# Minibinder variants against holo-[acyl-carrier-protein] synthase

The target is holo-[acyl-carrier-protein] synthase from the Terrabacteria group.

Target sequence: MIIGVGIDVVDIARFGETLHRTPALLDRLFTEEERGLGIASLAARFATKEALAKALGAPVGLHWTDARVVTNDDGKPSLEIGGSVQARANDLGVDSFHVSMSHDAGVASAIVIAEG

Starting binder sequence: HEQRRPRRVRRALRRIKRRYAALRRRFAASGSSSRKIRKRLRVLESVIEQVEELIEFFEQPGEDKETLLNLMETLIAILQKVVAEVERLLAAQ

Co-folded model of the target and the binder:
């Protein structure tokens, strides 16, 4: 059963400028494992986390580092969640996520589908 | 080929919106308090709005819009599945 759906689209250059102006955002938005990625990959992961928040009903109090985008053996993205994000998923009865993310020509995009 | 996809998305969305409106009326008229149906109608509303936002973004100048089209087509498929499920749930009540 689909419980929620979220999408997000991010301008990669604008995202990079925001990180440049506010370097502390890198630590707030991304886990240590994610921070070494290039700006397009970071923008795609940010779009994924925004999409995740929308799929969970855009609640207050979600910590961005409680979700990490990981790649499986086939190169397919998925979500590892914990803390505040896991608690919200439990409240909604979500037990799985479908994730799609990509970037092209200066735009990063993502879809997250929450199922239970 | 590429112009066919955006037209198909818009057409499918229009049909989905008409079915969604009919489902809202049927649910309201049924007197049902089904939480499952209410939640599904909220999902439909949310996803329809998100497709409309994607269409608006798609119409802006840009180079390759393949990813946006893929997202829109994925959301249309989700909408079609959820609309059909609500239709089935209402018919079974």
């Amino acid at each position: 059963m689909i419980i929620g759906v979220g999408i997000d689209v991010v301008d990669i250059a604008r995202f990079g400028e925001t990180l440049h102006r506010t370097p502390a955002l890198l630590d707030r938005l991304f886990t240590e494992e994610e921070r070494g990625l290039g700006i397009a990959s970071l923008a795609a992961r940010f779009a994924t986390k925004e999409a995740l928040a929308k799929a969970l009903g855009a609640p207050v109090g979600l910590h961005w580092t409680d979700a990490r985008v990981v790649t499986n053996d086939d190169g397919k993205p998925s979500l590892e969640i914990g803390g505040s994000v896991q608690a919200r998923a439990n409240d909604l009865g979500v037990d799985s996520f479908h994730v799609s993310m990509s970037h092209d020509a200066g735009v990063a995009s993502a879809i997250v589908i929450a199922e239970g | 080929h590429e112009q066919r996809r955006p037209r198909r998305v818009r057409r499918a969305l229009r049909r989905i919106k008409r079915r969604y409106a009919a489902l809202r009326r049927r649910f309201a008229a049924s007197g049902s308090s089904s939480r499952k149906i209410r939640k599904r109608l909220r999902v439909l509303e949310s996803v329809i709005e998100q497709v409309e936002e994607l269409i608006e973004f798609f119409e802006q100048p840009g180079e390759d819009k393949e990813t946006l089209l893929n997202l829109m087509e994925t959301l249309i498929a989700i909408l079609q599945k959820v609309v059909a499920e609500v239709e089935r749930l209402l018919a079974a009540q």

All structures and binding changes described here are computational predictions, not experimental observations.

## Q50M

Binder Q50, in helix 2, becomes a nonpolar methionine. The starting design has no reliable placement on the target, so the glutamine's partners are unknown. Against the start, Q50M likely loses on predicted binding.

The variant cannot be placed reliably either, which leaves no contacts to explain the result. The start remains the working design.

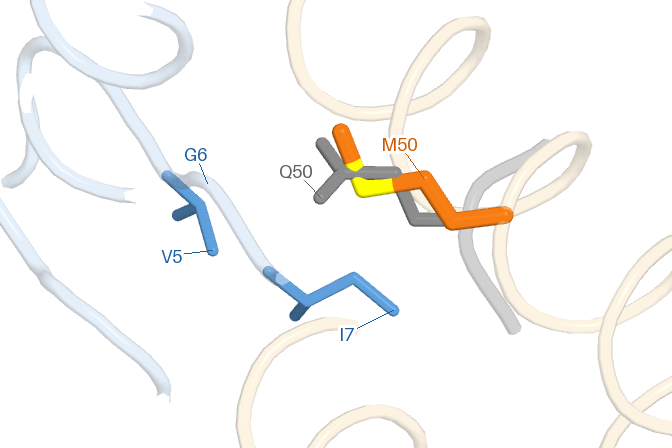
Q50M is shown with target V5, G6 and I7, with the old side chain in gray, the new one in orange and target residues in blue. Each close-up shows one of several predicted models, with close polar atoms joined by dashes; the description keeps to bonds found in a majority of the models.

## K39I

Binder K39, a charged helix 2 residue with no assignable contacts, becomes isoleucine. Carrying K39I, the binder is predicted to bind better than the working design.

The complex now has a defined pose, with I39 against target M1 and I3. A branched hydrocarbon probably suits these nonpolar side chains better than lysine does. K39I is carried forward.

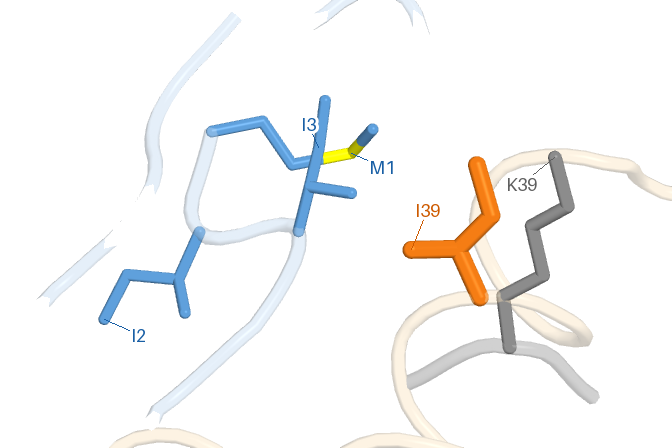
K39I is shown with target M1, I2 and I3.

## D64H

Binder D64, in the loop between helices 2 and 3, becomes histidine. The aspartate rests on target V107 and lies near the similarly negative target D104. In the D64H variant, the modelled interaction is strengthened.

H64 keeps the V107 contact without bringing a negative charge toward D104, so relief of repulsion is the likely benefit. D64H joins K39I in the working design.

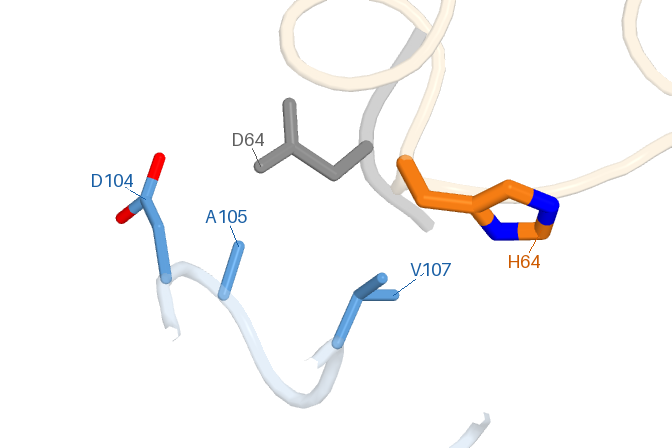
D64H is shown with target D104, A105 and V107.

## F57R

Arginine replaces binder F57, a helix 2 residue with no consistent target contact. Given F57R, the model expects greatly improved binding.

R57 hydrogen-bonds to the backbone of target V9, which a phenylalanine side chain cannot do. Elsewhere, binder H64 gains a hydrogen bond to target D11 and binder T67 meets target V107, although binder E63 now approaches the like charge of D11. The arginine may anchor this end of the interface and help its neighbors settle. The working design becomes K39I+D64H+F57R.

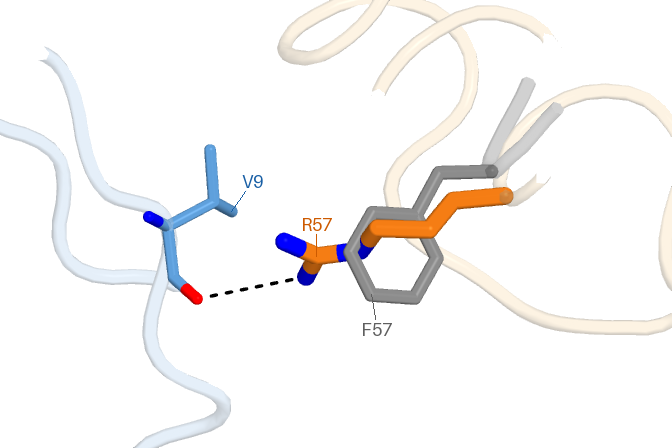
F57R is shown with target V9.

## K36I

Binder K36, in helix 2, lies against target M1 and is changed to isoleucine. What follows for predicted binding is impairment.

I36 still touches M1, so the contacts do not explain the loss. Lysine may already supply enough packing through its carbon chain while leaving its charged tip in water. K36 stays.

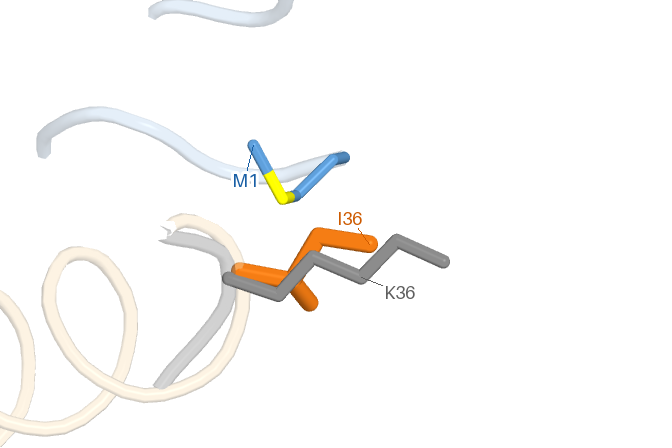
K36I is shown with target M1.

## L75V

Binder L75, in helix 3, contacts target I7 and is shortened to valine. L75V is predicted to be unfavorable for binding.

V75 touches target I7 and I111, while binder Q50 gains packing with target I7 and binder H64 with target G106. However, binder I78 loses target V5. The shorter side chain may shift how the helix sits, and valine is also less suited to helices than leucine. L75 is retained.

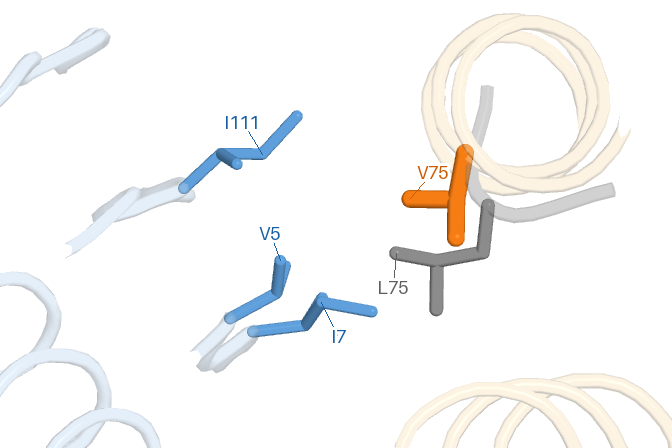
L75V is shown with target V5, I7 and I111.

## L75Y

The same binder leucine, resting on target I7, now becomes tyrosine. Against the working design, L75Y likely loses by a wide margin on predicted binding.

Y75 contacts target V5 and I7 and hydrogen-bonds to the I7 backbone. Around it, binder L54 loses target I7, and binder L71 and T74 lose target I111, with L71 meeting target V9 instead. The ring probably earns its own contacts at the expense of its neighbors' fit. The mutation is dropped.

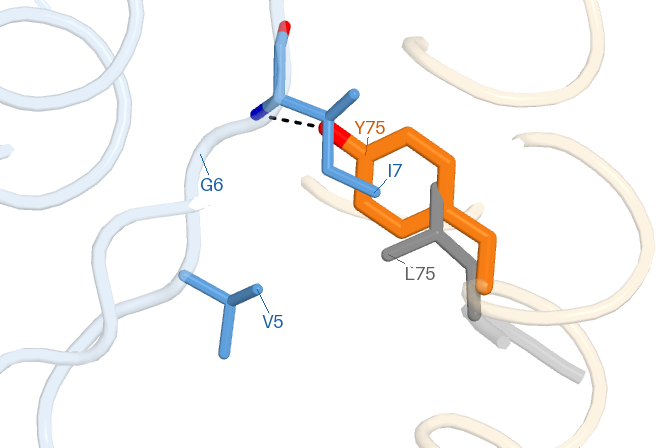
L75Y is shown with target V5, G6 and I7.

## R40Y

Tyrosine replaces binder R40, which leans on target M1 from helix 2. Carrying R40Y, the binder is severely impaired in computed binding relative to the working design.

Y40 keeps the M1 contact, but the distant binder L68 loses target V9. A rigid ring in place of a flexible chain might tilt the binder, though the contacts hardly account for so large an effect. R40 stays.

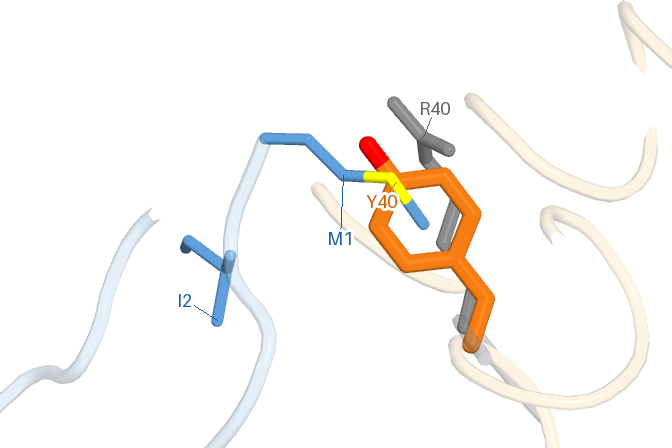
R40Y is shown with target M1 and I2.

## T67I

Binder T67, in helix 3, touches target V107 and becomes isoleucine. In the T67I variant, the predicted interaction is weakened.

I67 still meets V107, and binder E63 is no longer close to target D11, so nothing in the contacts explains the decline. A larger, more hydrophobic side chain finds no additional partner here. The working design keeps T67.

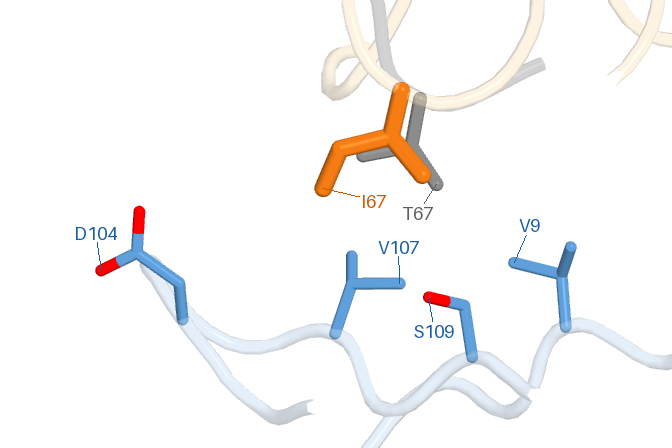
T67I is shown with target V9, D104, V107 and S109.

## L68W

Binder L68 sits against target V9 from helix 3 and is replaced by tryptophan. Given L68W, the model expects sharply diminished binding.

W68 reaches only the same valine, while neighboring binder T67 loses target V107. The indole is probably too bulky to let this part of the helix lie close to the target. L68 is retained.

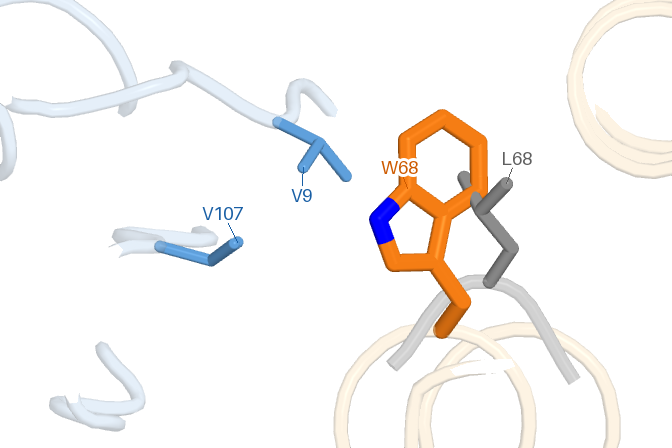
L68W is shown with target V9 and V107.

## L71E

Binder L71, a helix 3 residue in contact with target I111, is changed to glutamate. What follows for predicted binding is essentially no net effect.

E71 lies against target I7 and hydrogen-bonds to target S109. Binder T67 gains target V9, and binder E63 moves clear of target D11. These changes may offset the lost leucine packing and the cost of partly removing a carboxylate from water. The working design keeps L71.

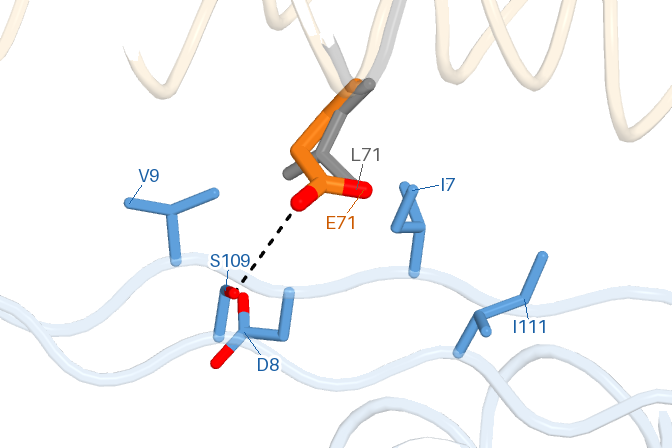
L71E is shown with target I7, D8, V9, S109 and I111.

## V47I

Binder V47, in helix 2, meets target V5 and is extended by one carbon to isoleucine. V47I is roughly neutral for modelled binding.

I47 has the same partner, and binder E63 no longer sits near target D11. The site seems to have room for the extra carbon without rewarding it. V47 stays.

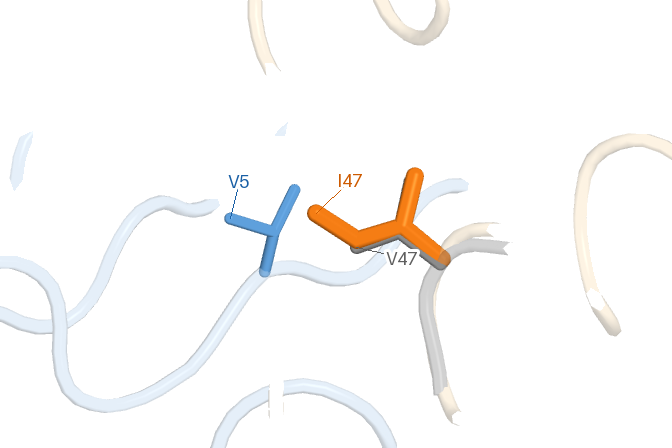
V47I is shown with target V5.

## R57L

Leucine replaces binder R57, the helix 2 residue that hydrogen-bonds to the backbone of target V9. Against the working design, R57L likely loses on computed binding.

L57 makes no lasting target contact. Binder H64 loses its hydrogen bond to target D11 and binder L68 leaves target V9, although binder Q50 gains packing with target I7. Leucine, like phenylalanine, has no side-chain donor, which supports the inference that arginine's hydrogen bond organizes this region. R57 is retained.

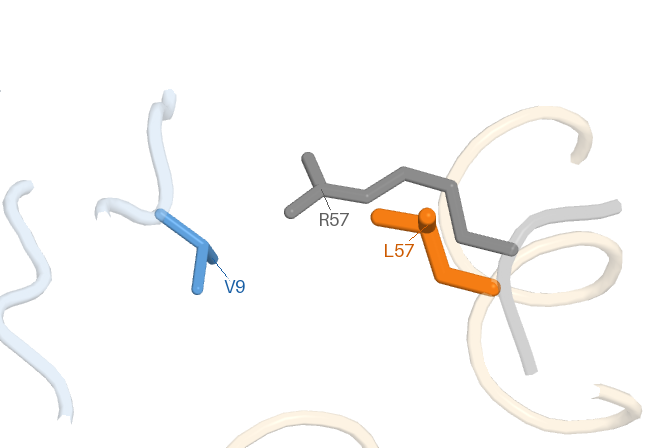
R57L is shown with target V9.

## L71F

Binder L71, touching target I111 from helix 3, becomes phenylalanine. Carrying L71F, the binder is about unchanged in predicted binding relative to the working design.

F71 spreads over target I7, V9, S109 and A110. Binder T67 gains target V9 and binder E63 leaves the vicinity of target D11, but binder T74 loses I111. Broader coverage seems to be balanced by the lost I111 packing. With glutamate also tolerated, this position looks permissive, and L71 stays.

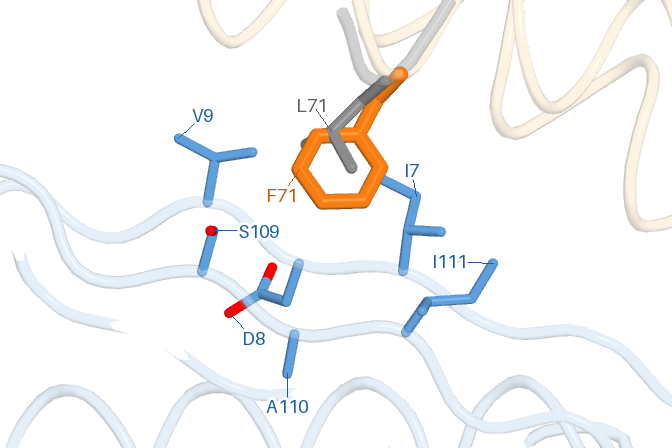
L71F is shown with target I7, D8, V9, S109, A110 and I111.

## R35P

Binder R35, in helix 2, only grazes target L92 and is replaced by proline. In the R35P variant, the computed interaction is weakened.

P35 has no persistent partner. Proline lacks the backbone NH used in helical hydrogen bonding, so it may disturb the segment that presents binder K36, I39 and R40 to target M1. The mutation is not carried forward.

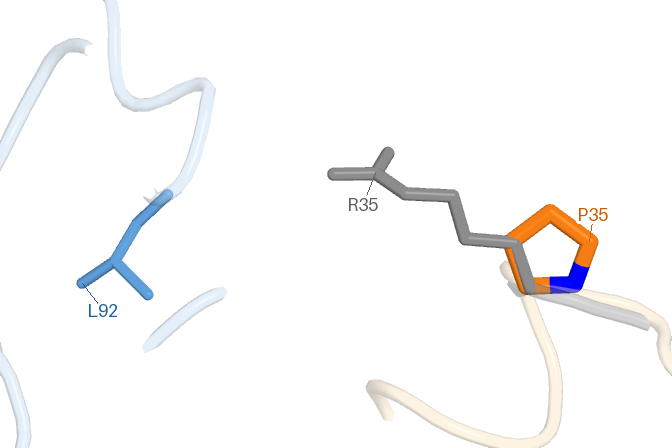
R35P is shown with target L92.

## L68F

Phenylalanine replaces binder L68, the helix 3 residue resting on target V9. Given L68F, the model expects diminished binding.

F68 keeps V9, and binder E63 moves away from target D11. At the other end of the interface, binder K36 loses target M1 and binder I39 loses target I3. As with tryptophan, an aromatic ring here probably alters how the binder seats, though the predicted penalty is smaller. L68 stays.

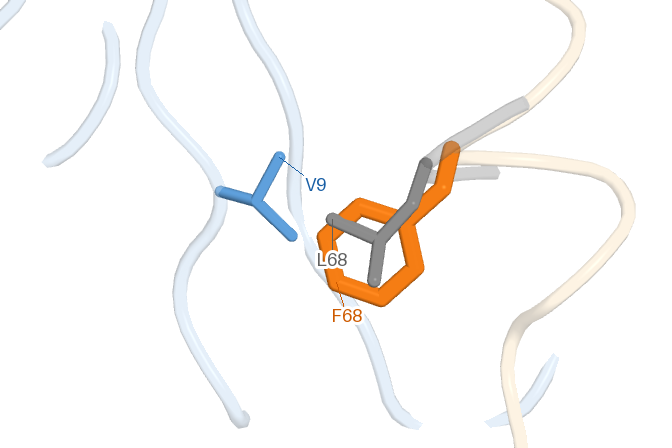
L68F is shown with target V9.

## V43W

Binder V43, in helix 2, lies against target I2 and I3 and is changed to tryptophan. What follows for predicted binding is a large impairment.

W43 extends across target I2, I3, G4 and V5. Meanwhile, binder I39 loses target M1, binder L71 trades target I111 for V9, and binder E63 parts from target D11. The large ring likely acts as a wedge where valine allows a close fit. V43 is retained.

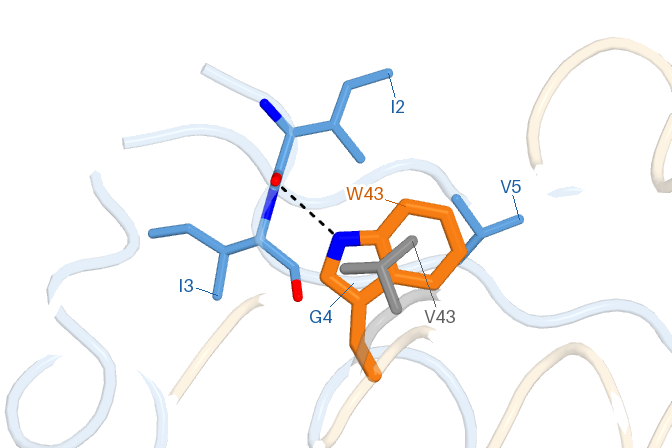
V43W is shown with target I2, I3, G4 and V5.

## L54F

Binder L54 contacts target I7 from helix 2 and becomes phenylalanine. L54F is predicted to be strongly unfavorable for binding.

F54 touches target I7 and V9, and binder T67 also gains V9. Binder E53 forms a salt bridge with target K54, while binder E63 leaves target D11 and pairs with target R14. Binder T74 loses target I111. These mostly attractive changes do not explain the large loss, although the ring may force a poorer overall fit. L54 stays.

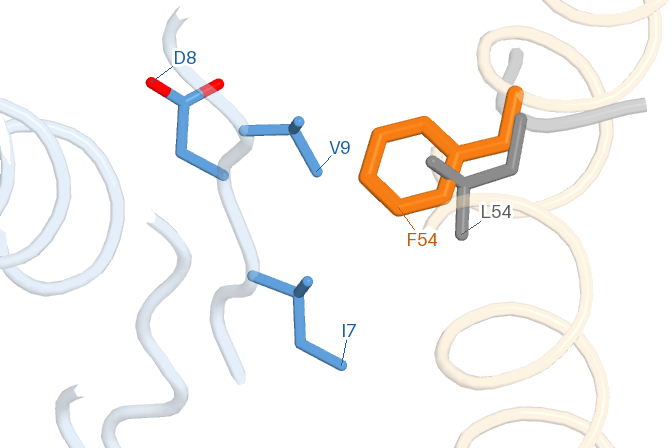
L54F is shown with target I7, D8 and V9.

## Final design: K39I+D64H+F57R

The best design overall is K39I+D64H+F57R. It has a confidently modelled interface and is predicted to bind far better than the start.

Final binder sequence: HEQRRPRRVRRALRRIKRRYAALRRRFAASGSSSRKIRIRLRVLESVIEQVEELIERFEQPGEHKETLLNLMETLIAILQKVVAEVERLLAAQ

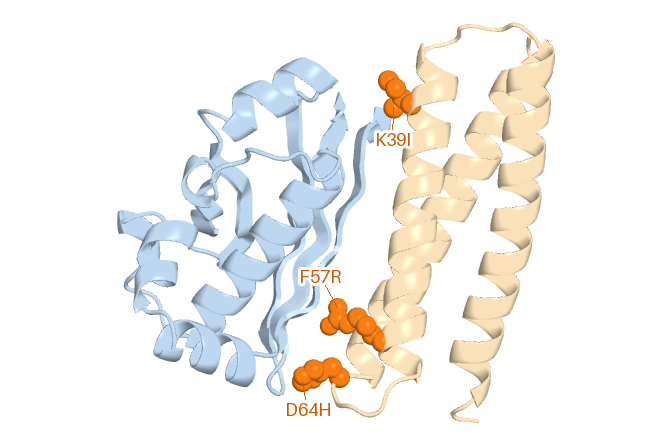
The whole final complex is shown with the target in pale blue, the binder in pale orange and the side chains that differ from the start as orange spheres.

## What the predictions favor

The predictions favor helices that lay aliphatic side chains along the target's largely nonpolar strands. On binder helix 2, I39 covers target M1 and I3, V43 meets I2 and I3, V47 meets V5, and L54 meets I7. On binder helix 3, L68 and L75 fit target V9 and I7, while I78 contacts V5 and T74 contacts I111. Binder position 47 also accepts isoleucine, and position 71 accepts glutamate or phenylalanine, without gain.

Polar side chains are favored where they can reach the target's backbone or acidic residues. Binder R57 hydrogen-bonds to the backbone of target V9, and binder Q50 to those of V5 and I7. Binder position 64, near target D11 and D104, does better with histidine than with aspartate. Binder K36 and R40 beside target M1, and binder T67 on target V107, each outperform the more hydrophobic replacement tried.

The predictions argue against aromatic rings at binder positions 40, 43, 54, 68 and 75, valine at 75, nonpolar residues at 57 and proline at 35. A side chain that touches more of the target is not necessarily better, and the model generally prefers one sized to leave its neighbors' contacts intact.